Q: What is the starting design, and how does it sit on its target?

A: It is a 63-residue helical minibinder for a glyoxalase/fosfomycin resistance/dioxygenase domain-containing protein from Eubacteriales. All structures and outcomes here are predicted, not measured.

Target: MKKPVFTGLSHVCIFVDDVMEAFQYYERILGAVPNQHIPHWKNKGFFQAGGFIKEAEEGDVSIGFMDVPGTKFTIELMCYHNPKGRQEPVIFKANDISGARHVALKVINIEEAFEYIKAQPDVTLINTTEDYQVYQISKTLPSDFYYFDEAKEKDAQGKQKAADILGNTKYFYFIDKYGLQWEFEQGHTDIGD

Starting binder: MSRALLRFFRRSVLGDRSSPAYKFFRWYLYYRRHGTPEERRRYRDFFLWFLAKYRERVLAARR

This is the structural model for those sequences.
């Protein structure tokens, strides 16, 4: 058997309780731009593929798509009207194991973005105390990481530069109203393979 | 709807059927004809909100 062959990233999907309300919510917190809406999608094959084989004939889902400006990131929104799932999001601690735990976006002026997000209704900073702020990764040394690419690993000046850039990375986390954790980051560099 | 927003609608939405704003306008027209009073209000209000945001983005892009 052959492994799957991929041709691109399509989207990440967020399940919501109302697509039009979610469009407005994500426009407010992310500047996301709605570009397509299907108020009622009743396709039998769609629901069978989603695992609702016997239920598929009565399936009804609202779908929306939106883009995050400045990125190639496309978000799909889905609201199952039938069959309905759990309506309350599961709230996880920052260190809980569960599927994808966050989505990361690179931002400009991260301190301004932090104050903007902190001021928004229906978001929860990952830590709710007044002590929470934008944090910077502590100083990183070339010895703190390893490149599997031997040419990169043996390039002492390049490795030192990567360590300096990583040591300037700033970030914070918040959880949105649907339970999804977001990371905003500034200054990130890839130090892994 | 303000006079400026109505002018923008006529030029940028009715004059450009490929725009996302035109798509949401067509959904409002659909639910105006076929929807409940609540559905009509929801799609009208969403369209007007989207139109205002779309105008803001267009004006910002001219800078």
């Amino acid at each position: 058997m052959k492994k799957p062959v991929f041709t691109g990233l399509s989207h990440v999907c967020i399940f919501v309780d109302d697509v039009m309300e979610a469009f407005q919510y994500y426009e407010r917190i992310l500047g996301a731009v709605p570009n397509q809406h299907i108020p009622h999608w009743k396709n039998k094959g769609f629901f069978q593929a989603g695992g609702f084989i016997k239920e598929a004939e009565e399936g009804d889902v609202s779908i929306g798509f939106m883009d995050v400006p400045g990125t190639k990131f496309t978000i799909e929104l889905m609201c199952y009207h039938n069959p309905k799932g759990r309506q309350e999001p599961v709230i996880f601690k920052a260190n809980d194991i569960s599927g994808a735990r966050h989505v990361a976006l690179k931002v400009i002026n991260i301190e301004e973005a932090f104050e903007y997000i902190k001021a928004q209704p229906d978001v929860t900073l990952i830590n709710t105390t007044e002590d929470y702020q934008v944090y910077q990764i502590s100083k990183t040394l070339p010895s703190d990481f390893y490149y599997f690419d031997e040419a990169k690993e043996k390039d002492a000046q390049g490795k030192q530069k990567a360590a300096d850039i990583l040591g300037n990375t700033k970030y914070f986390y918040f959880i949105d109203k649907y339970g999804l954790q977001w990371e905003f980051e500034q200054g990130h560099t890839d130090i892994g393979d | 709807m303000s006079r400026a927003l109505l002018r923008f609608f006529r030029r940028s939405v009715l004059g450009d059927r490929s725009s996302p704003a035109y798509k949401f306008f067509r959904w409002y027209l659909y639910y105006r004809r076929h929807g409940t009073p609540e559905e009509r209000r929801r799609y009208r209000d969403f369209f007007l909100w989207f139109l205002a945001k779309y105008r803001e983005r267009v004006l910002a892009a001219r800078r």

The binder's second and third helices cover a target helix bearing M20, F23, Q24 and E27, a strand bearing V33, P34, N35 and H37, and the loop residues D18 and P39. Binder aromatics F24, W27, Y31, Y43, F46, W49 and F50 supply most of the packing, while its R42 and K53 form salt bridges with target D18 and E27.

Q: How would F46→Y + F50→Q change the interaction?

A: It is predicted to weaken it greatly, leaving no reliable pose. In the parent, the best design so far, F46 lies against target M20, F23 and Q24, and F50 against P34. Both substitutions bring polar groups into largely nonpolar packing, which may be costly, though their effects cannot be separated.

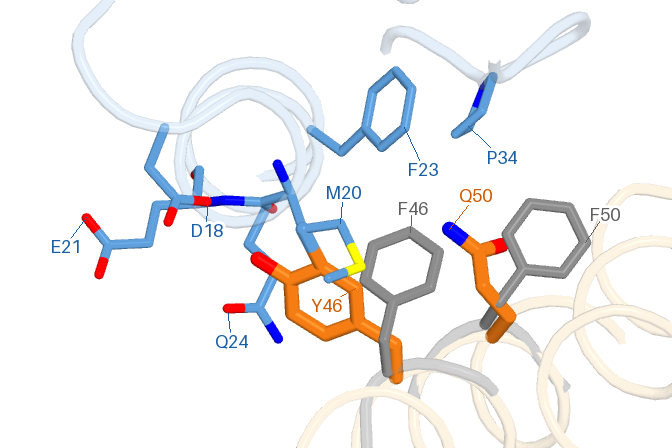
F46→Y + F50→Q near target M20, F23, Q24 and P34, with old side chains gray, new ones orange and target residues blue. Throughout, dashed lines are the polar contacts of just the one model drawn; only those that persist from model to model count as bonds in the text.

Q: Is W27→T + W49→R a downgrade from the parent?

A: Yes, a large predicted downgrade, with no dependable placement. Binder W27 hydrogen-bonds to the target's H37 backbone and rests on P39, while W49 covers target Q24, E27 and P34. Threonine is much smaller, and arginine, though it could pair with a glutamate, lacks tryptophan's broad face. Either loss could be responsible.

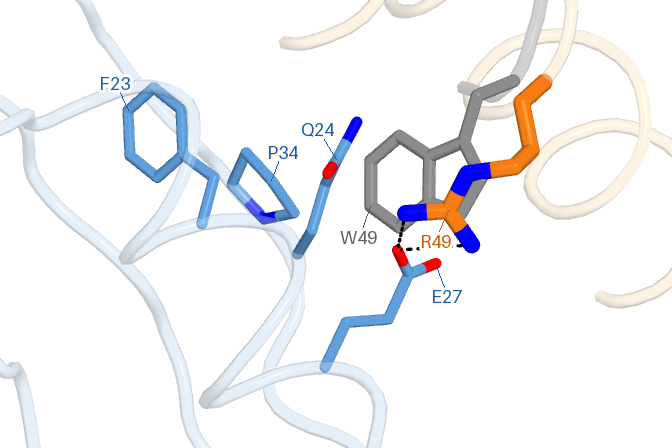
W49→R beside target F23, Q24, E27 and P34.

Q: Is the R42→M variant a better binder than the parent?

A: No, it is predicted to be far poorer, and its position is unresolved. R42 pairs with target D18 and leans on M20. Methionine is long and flexible but uncharged, which suggests that nonpolar packing cannot replace the salt bridge.

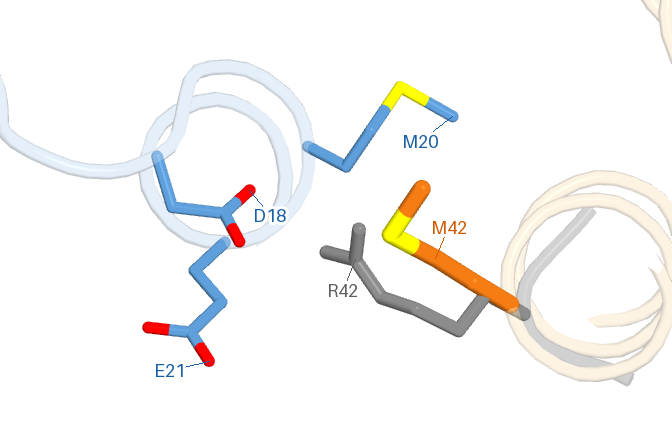
R42→M near target D18, M20 and E21.

Q: What would F24→Y + Y31→F + Y43→D do?

A: It is expected to weaken binding sharply, and no convincing complex emerges. Binder F24 nestles against target F23, P34 and H37, Y31 touches P39, and Y43 spans M20, H37 and P39. Aspartate replaces a ring with a short, charged group, making it a plausible culprit, but the hydroxyl added at 24 or removed at 31 could also matter.

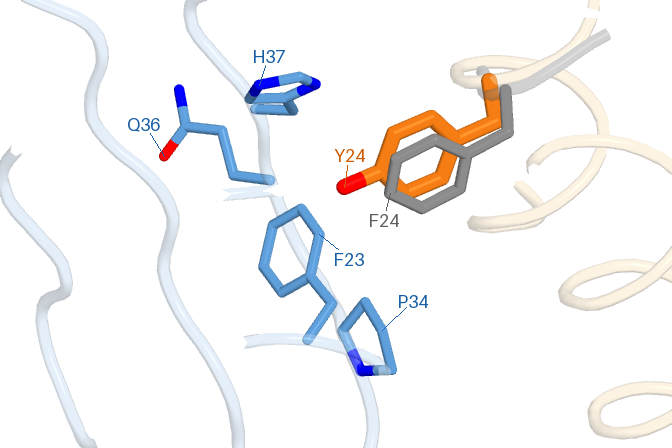
F24→Y among target F23, P34, Q36 and H37.

Q: Should Y31→V + K53→N + R57→L count as a downgrade?

A: Yes, a steep one in the prediction, without a trustworthy pose. Valine has less reach than the Y31 ring that meets target P39, and asparagine cannot reproduce K53's salt bridge to target E27. R57's contact with target V33 is also at stake. This variant alone cannot apportion the damage.

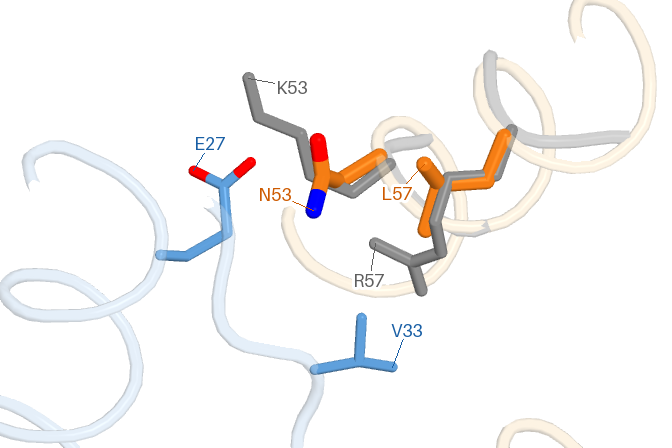
K53→N and R57→L, overlaid on the parent's pose, near target E27 and V33.

Q: Does R40→A make a better binder?

A: No, the two are predicted to be on par. Neither residue at binder position 40 keeps a contact with the target, so this arginine seems dispensable. A hydrogen bond appears between binder Y43 and target H37 without evident benefit, and the parent stays.

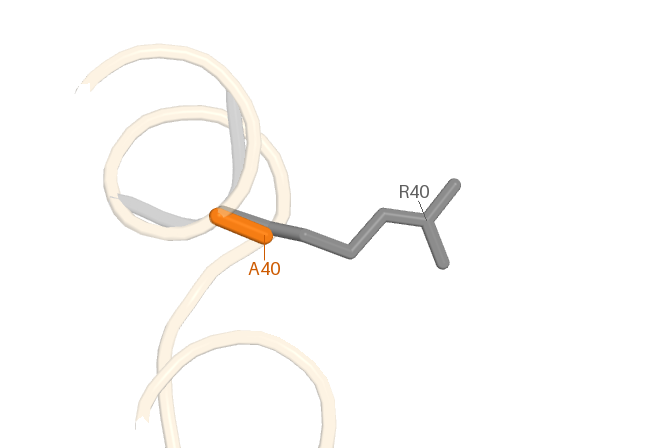
R40→A, with no target residue close enough to draw.

Q: How would W49→T + F50→W affect the interaction?

A: It would weaken it severely, according to the prediction, which settles on no clear pose. Threonine removes most of the surface that W49 lays on target Q24, E27 and P34, while tryptophan may crowd the spot where F50 meets P34. Extra bulk at one position apparently does not repay its loss next door.

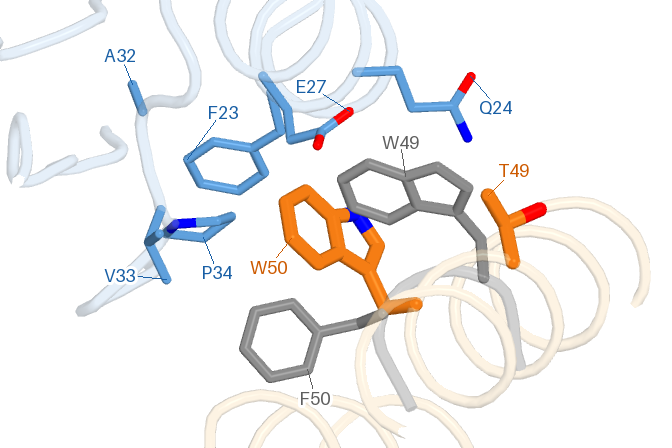
W49→T + F50→W near target Q24, E27, V33 and P34.

Q: Is R42→Y a step down?

A: Yes, a predicted downgrade, although the binder still docks. Tyrosine hydrogen-bonds to target D18 and packs against D18 and M20, but the salt bridge is gone. Elsewhere, binder F24 reaches target M20 and Y43 bonds to H37, while W27 loses its bond to the H37 backbone. A neutral donor seems to be only a partial substitute for arginine.

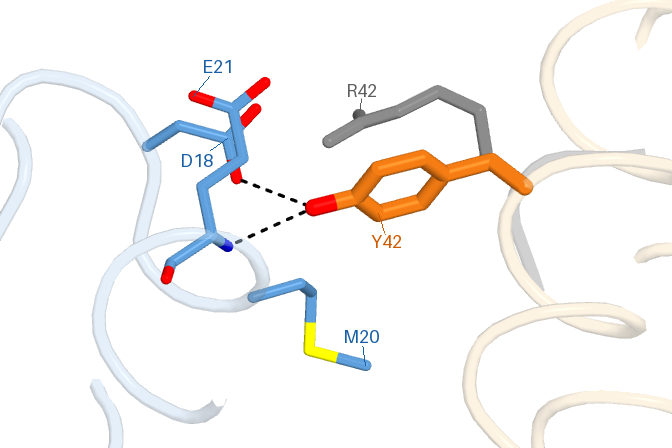
R42→Y beside target D18, M20 and E21.

Q: Does the R57→L variant bind better than the parent?

A: No, they are computed to be about equal, so R57 is kept. Leucine rests on target V33 as arginine does, and binder F50 now touches V33 too. The contact apparently needs no charge, which points toward Y31→V or K53→N as the trouble in the earlier combination.

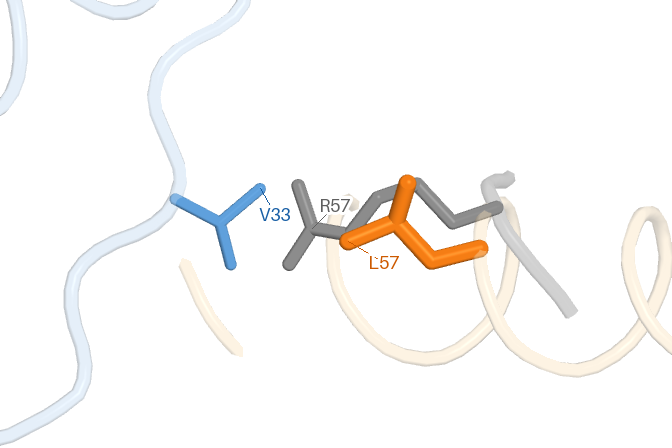
R57→L next to target V33.

Q: What would R42→V do to the interaction?

A: It is predicted to weaken it drastically, with no credible docking. Valine is too short and nonpolar to take over the bond to target D18, and it favors helices less than arginine does. Both nonpolar replacements here fare worse than tyrosine, consistent with D18 needing a polar partner.

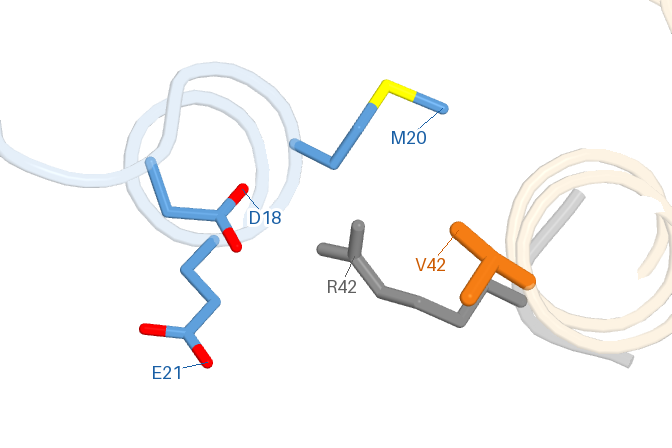
R42→V near target D18, M20 and E21.

Q: Is K53→Y a downgrade?

A: Yes, a major predicted downgrade, and the pose becomes uncertain. Binder K53 lies along target E27 and pairs with its carboxylate. Tyrosine is neutral, wider and stiffer, so lost charge, poor fit or both could explain the result.

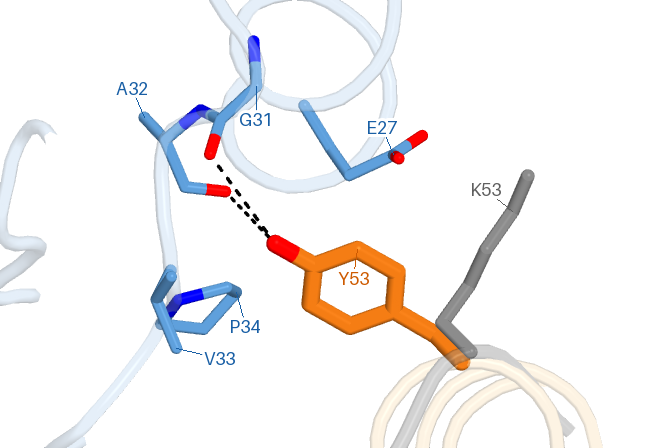
K53→Y near target E27, V33 and P34.

Q: Is the K23→G variant the better binder?

A: Yes, it is predicted to be better, and it becomes the parent. Binder K23 hydrogen-bonds to the backbone of target N35, whereas glycine makes no lasting contact. Meanwhile, binder W27 gains packing on target H37, and Y43 hydrogen-bonds to it. Removing the lysine may let the helix settle more closely, even though glycine usually destabilizes helices.

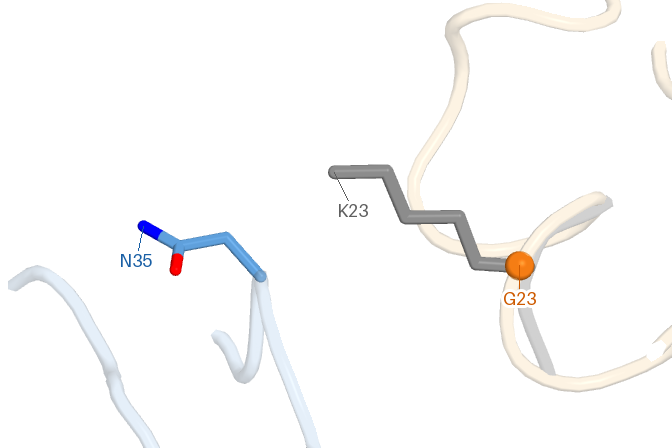
K23→G beside target N35.

Q: How would W27→F change the interaction?

A: It is expected to weaken it. Phenylalanine still packs on target H37 and P39, but lacks the ring NH that bonds to the H37 backbone, and binder Y43 loses touch with P39. Either loss might contribute, so the parent keeps W27.

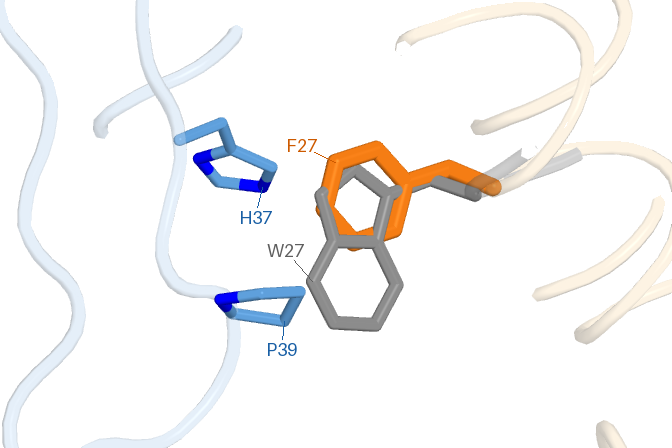
W27→F against target H37 and P39.

Q: Should W49→Y + K53→Y + R57→Y be considered a downgrade?

A: Yes, a large one by prediction, with no well-defined complex. These binder positions face target Q24, E27 and V33, and the tyrosines leave E27 without its lysine partner. K53→Y is very damaging alone on the earlier parent, so this says little about the other two substitutions.

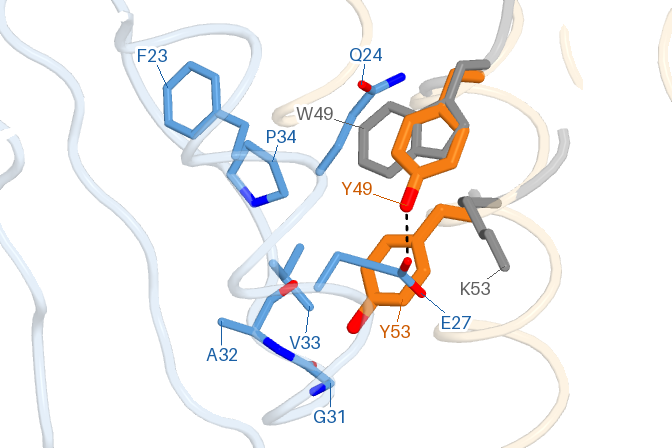
W49→Y and K53→Y near target Q24, E27, V33 and P34.

Q: Does Y31→R + Y43→M + F46→L give a better binder?

A: No, a much poorer one is predicted, and it cannot be placed with confidence. The substitutions remove rings that cover target M20, F23, Q24, H37 and P39, along with Y43's hydrogen bond to H37. Methionine and leucine remain hydrophobic, so shape may matter here, although the arginine at 31 could also be to blame.

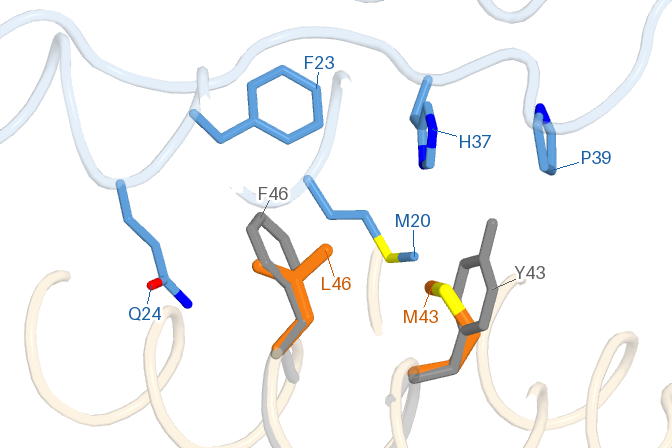
Y43→M and F46→L near target M20, F23, Q24, H37 and P39.

Q: What would S12→H + W27→H + Y28→A do?

A: It is predicted to strengthen the interaction, and all three substitutions are carried forward. Binder H27 keeps the packing on target H37 and P39, though neither W27's backbone bond nor Y43's bond to H37 remains. Positions 12 and 28 make no steady target contact before or after. The contacts don't explain the gain, and no substitution can be credited alone. Still, the backbone bond looks optional, so its loss may not be why phenylalanine falls short.

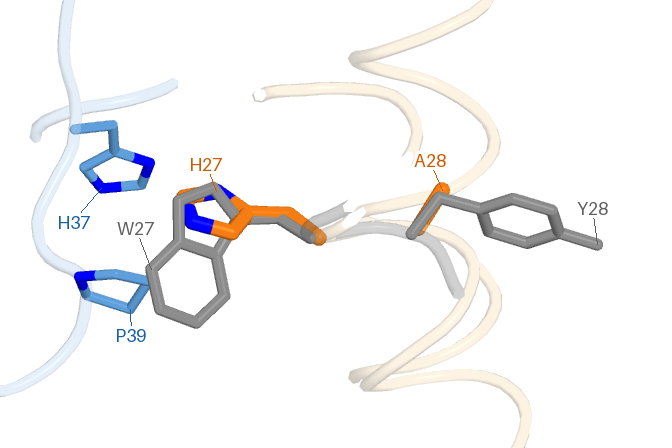
W27→H and Y28→A near target H37 and P39.

Q: Is L14→A + R40→A a downgrade?

A: No, it is a predicted upgrade, and both are kept. Neither binder position, 14 in a loop or 40 in the third helix, holds a target contact before or after, so the interface offers no explanation. R40→A alone is neutral on the starting design, which hints at L14→A, but that substitution is never isolated and the parent has since changed.

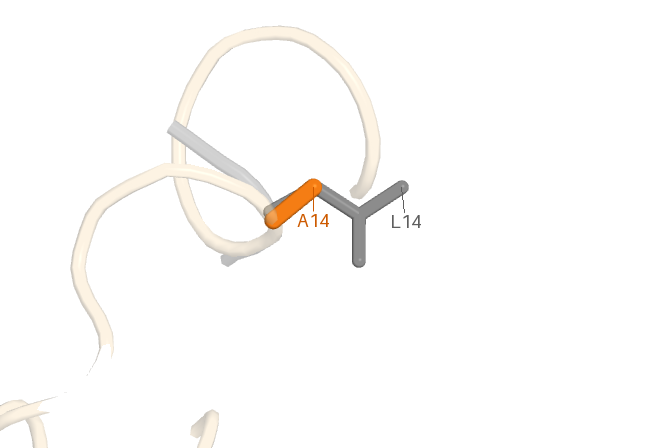
L14→A, with no target residue near enough to show.

Q: Which design is best overall?

A: That last variant, which carries S12→H + L14→A + K23→G + W27→H + Y28→A + R40→A. It is predicted to bind far better than the start, with a confidently modelled interface.

Final binder: MSRALLRFFRRHVAGDRSSPAYGFFRHALYYRRHGTPEEARRYRDFFLWFLAKYRERVLAARR

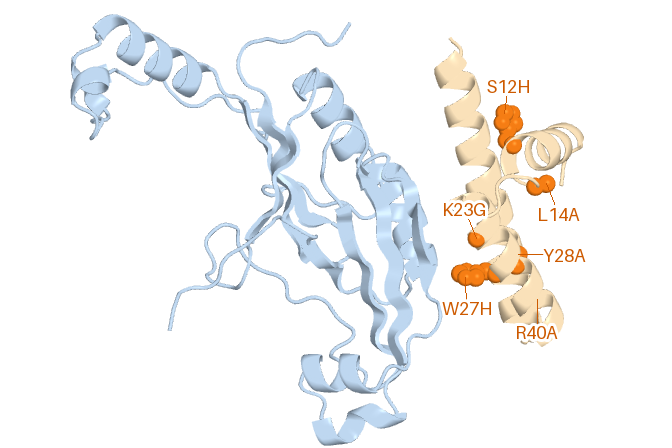
The final complex, with the target pale blue, the binder pale orange and side chains that differ from the start as orange spheres.

Q: What does this target want from a binder?

A: The predictions favor an aromatic face with two positive anchors. The clearest requirements are binder R42 for target D18 and K53 for target E27, since every neutral replacement tried at either position lowers predicted binding.

They also favor keeping binder F24, Y31, Y43, F46, W49 and F50 over the target patch formed by M20, F23, Q24, P34, H37 and P39. Shrinking these rings or adding polarity looks risky, though the evidence comes only from combined substitutions.

At binder position 27, a nitrogen-bearing ring against target H37 and P39 appears suitable: tryptophan outperforms phenylalanine, and histidine does well alongside its companion substitutions. Position 23 prefers glycine to lysine, and 57 accepts arginine or leucine against target V33. Extra hydrogen bonds are no dependable guide, as the best design has shed some. The predicted gains all come with the two salt bridges and the aromatic core intact.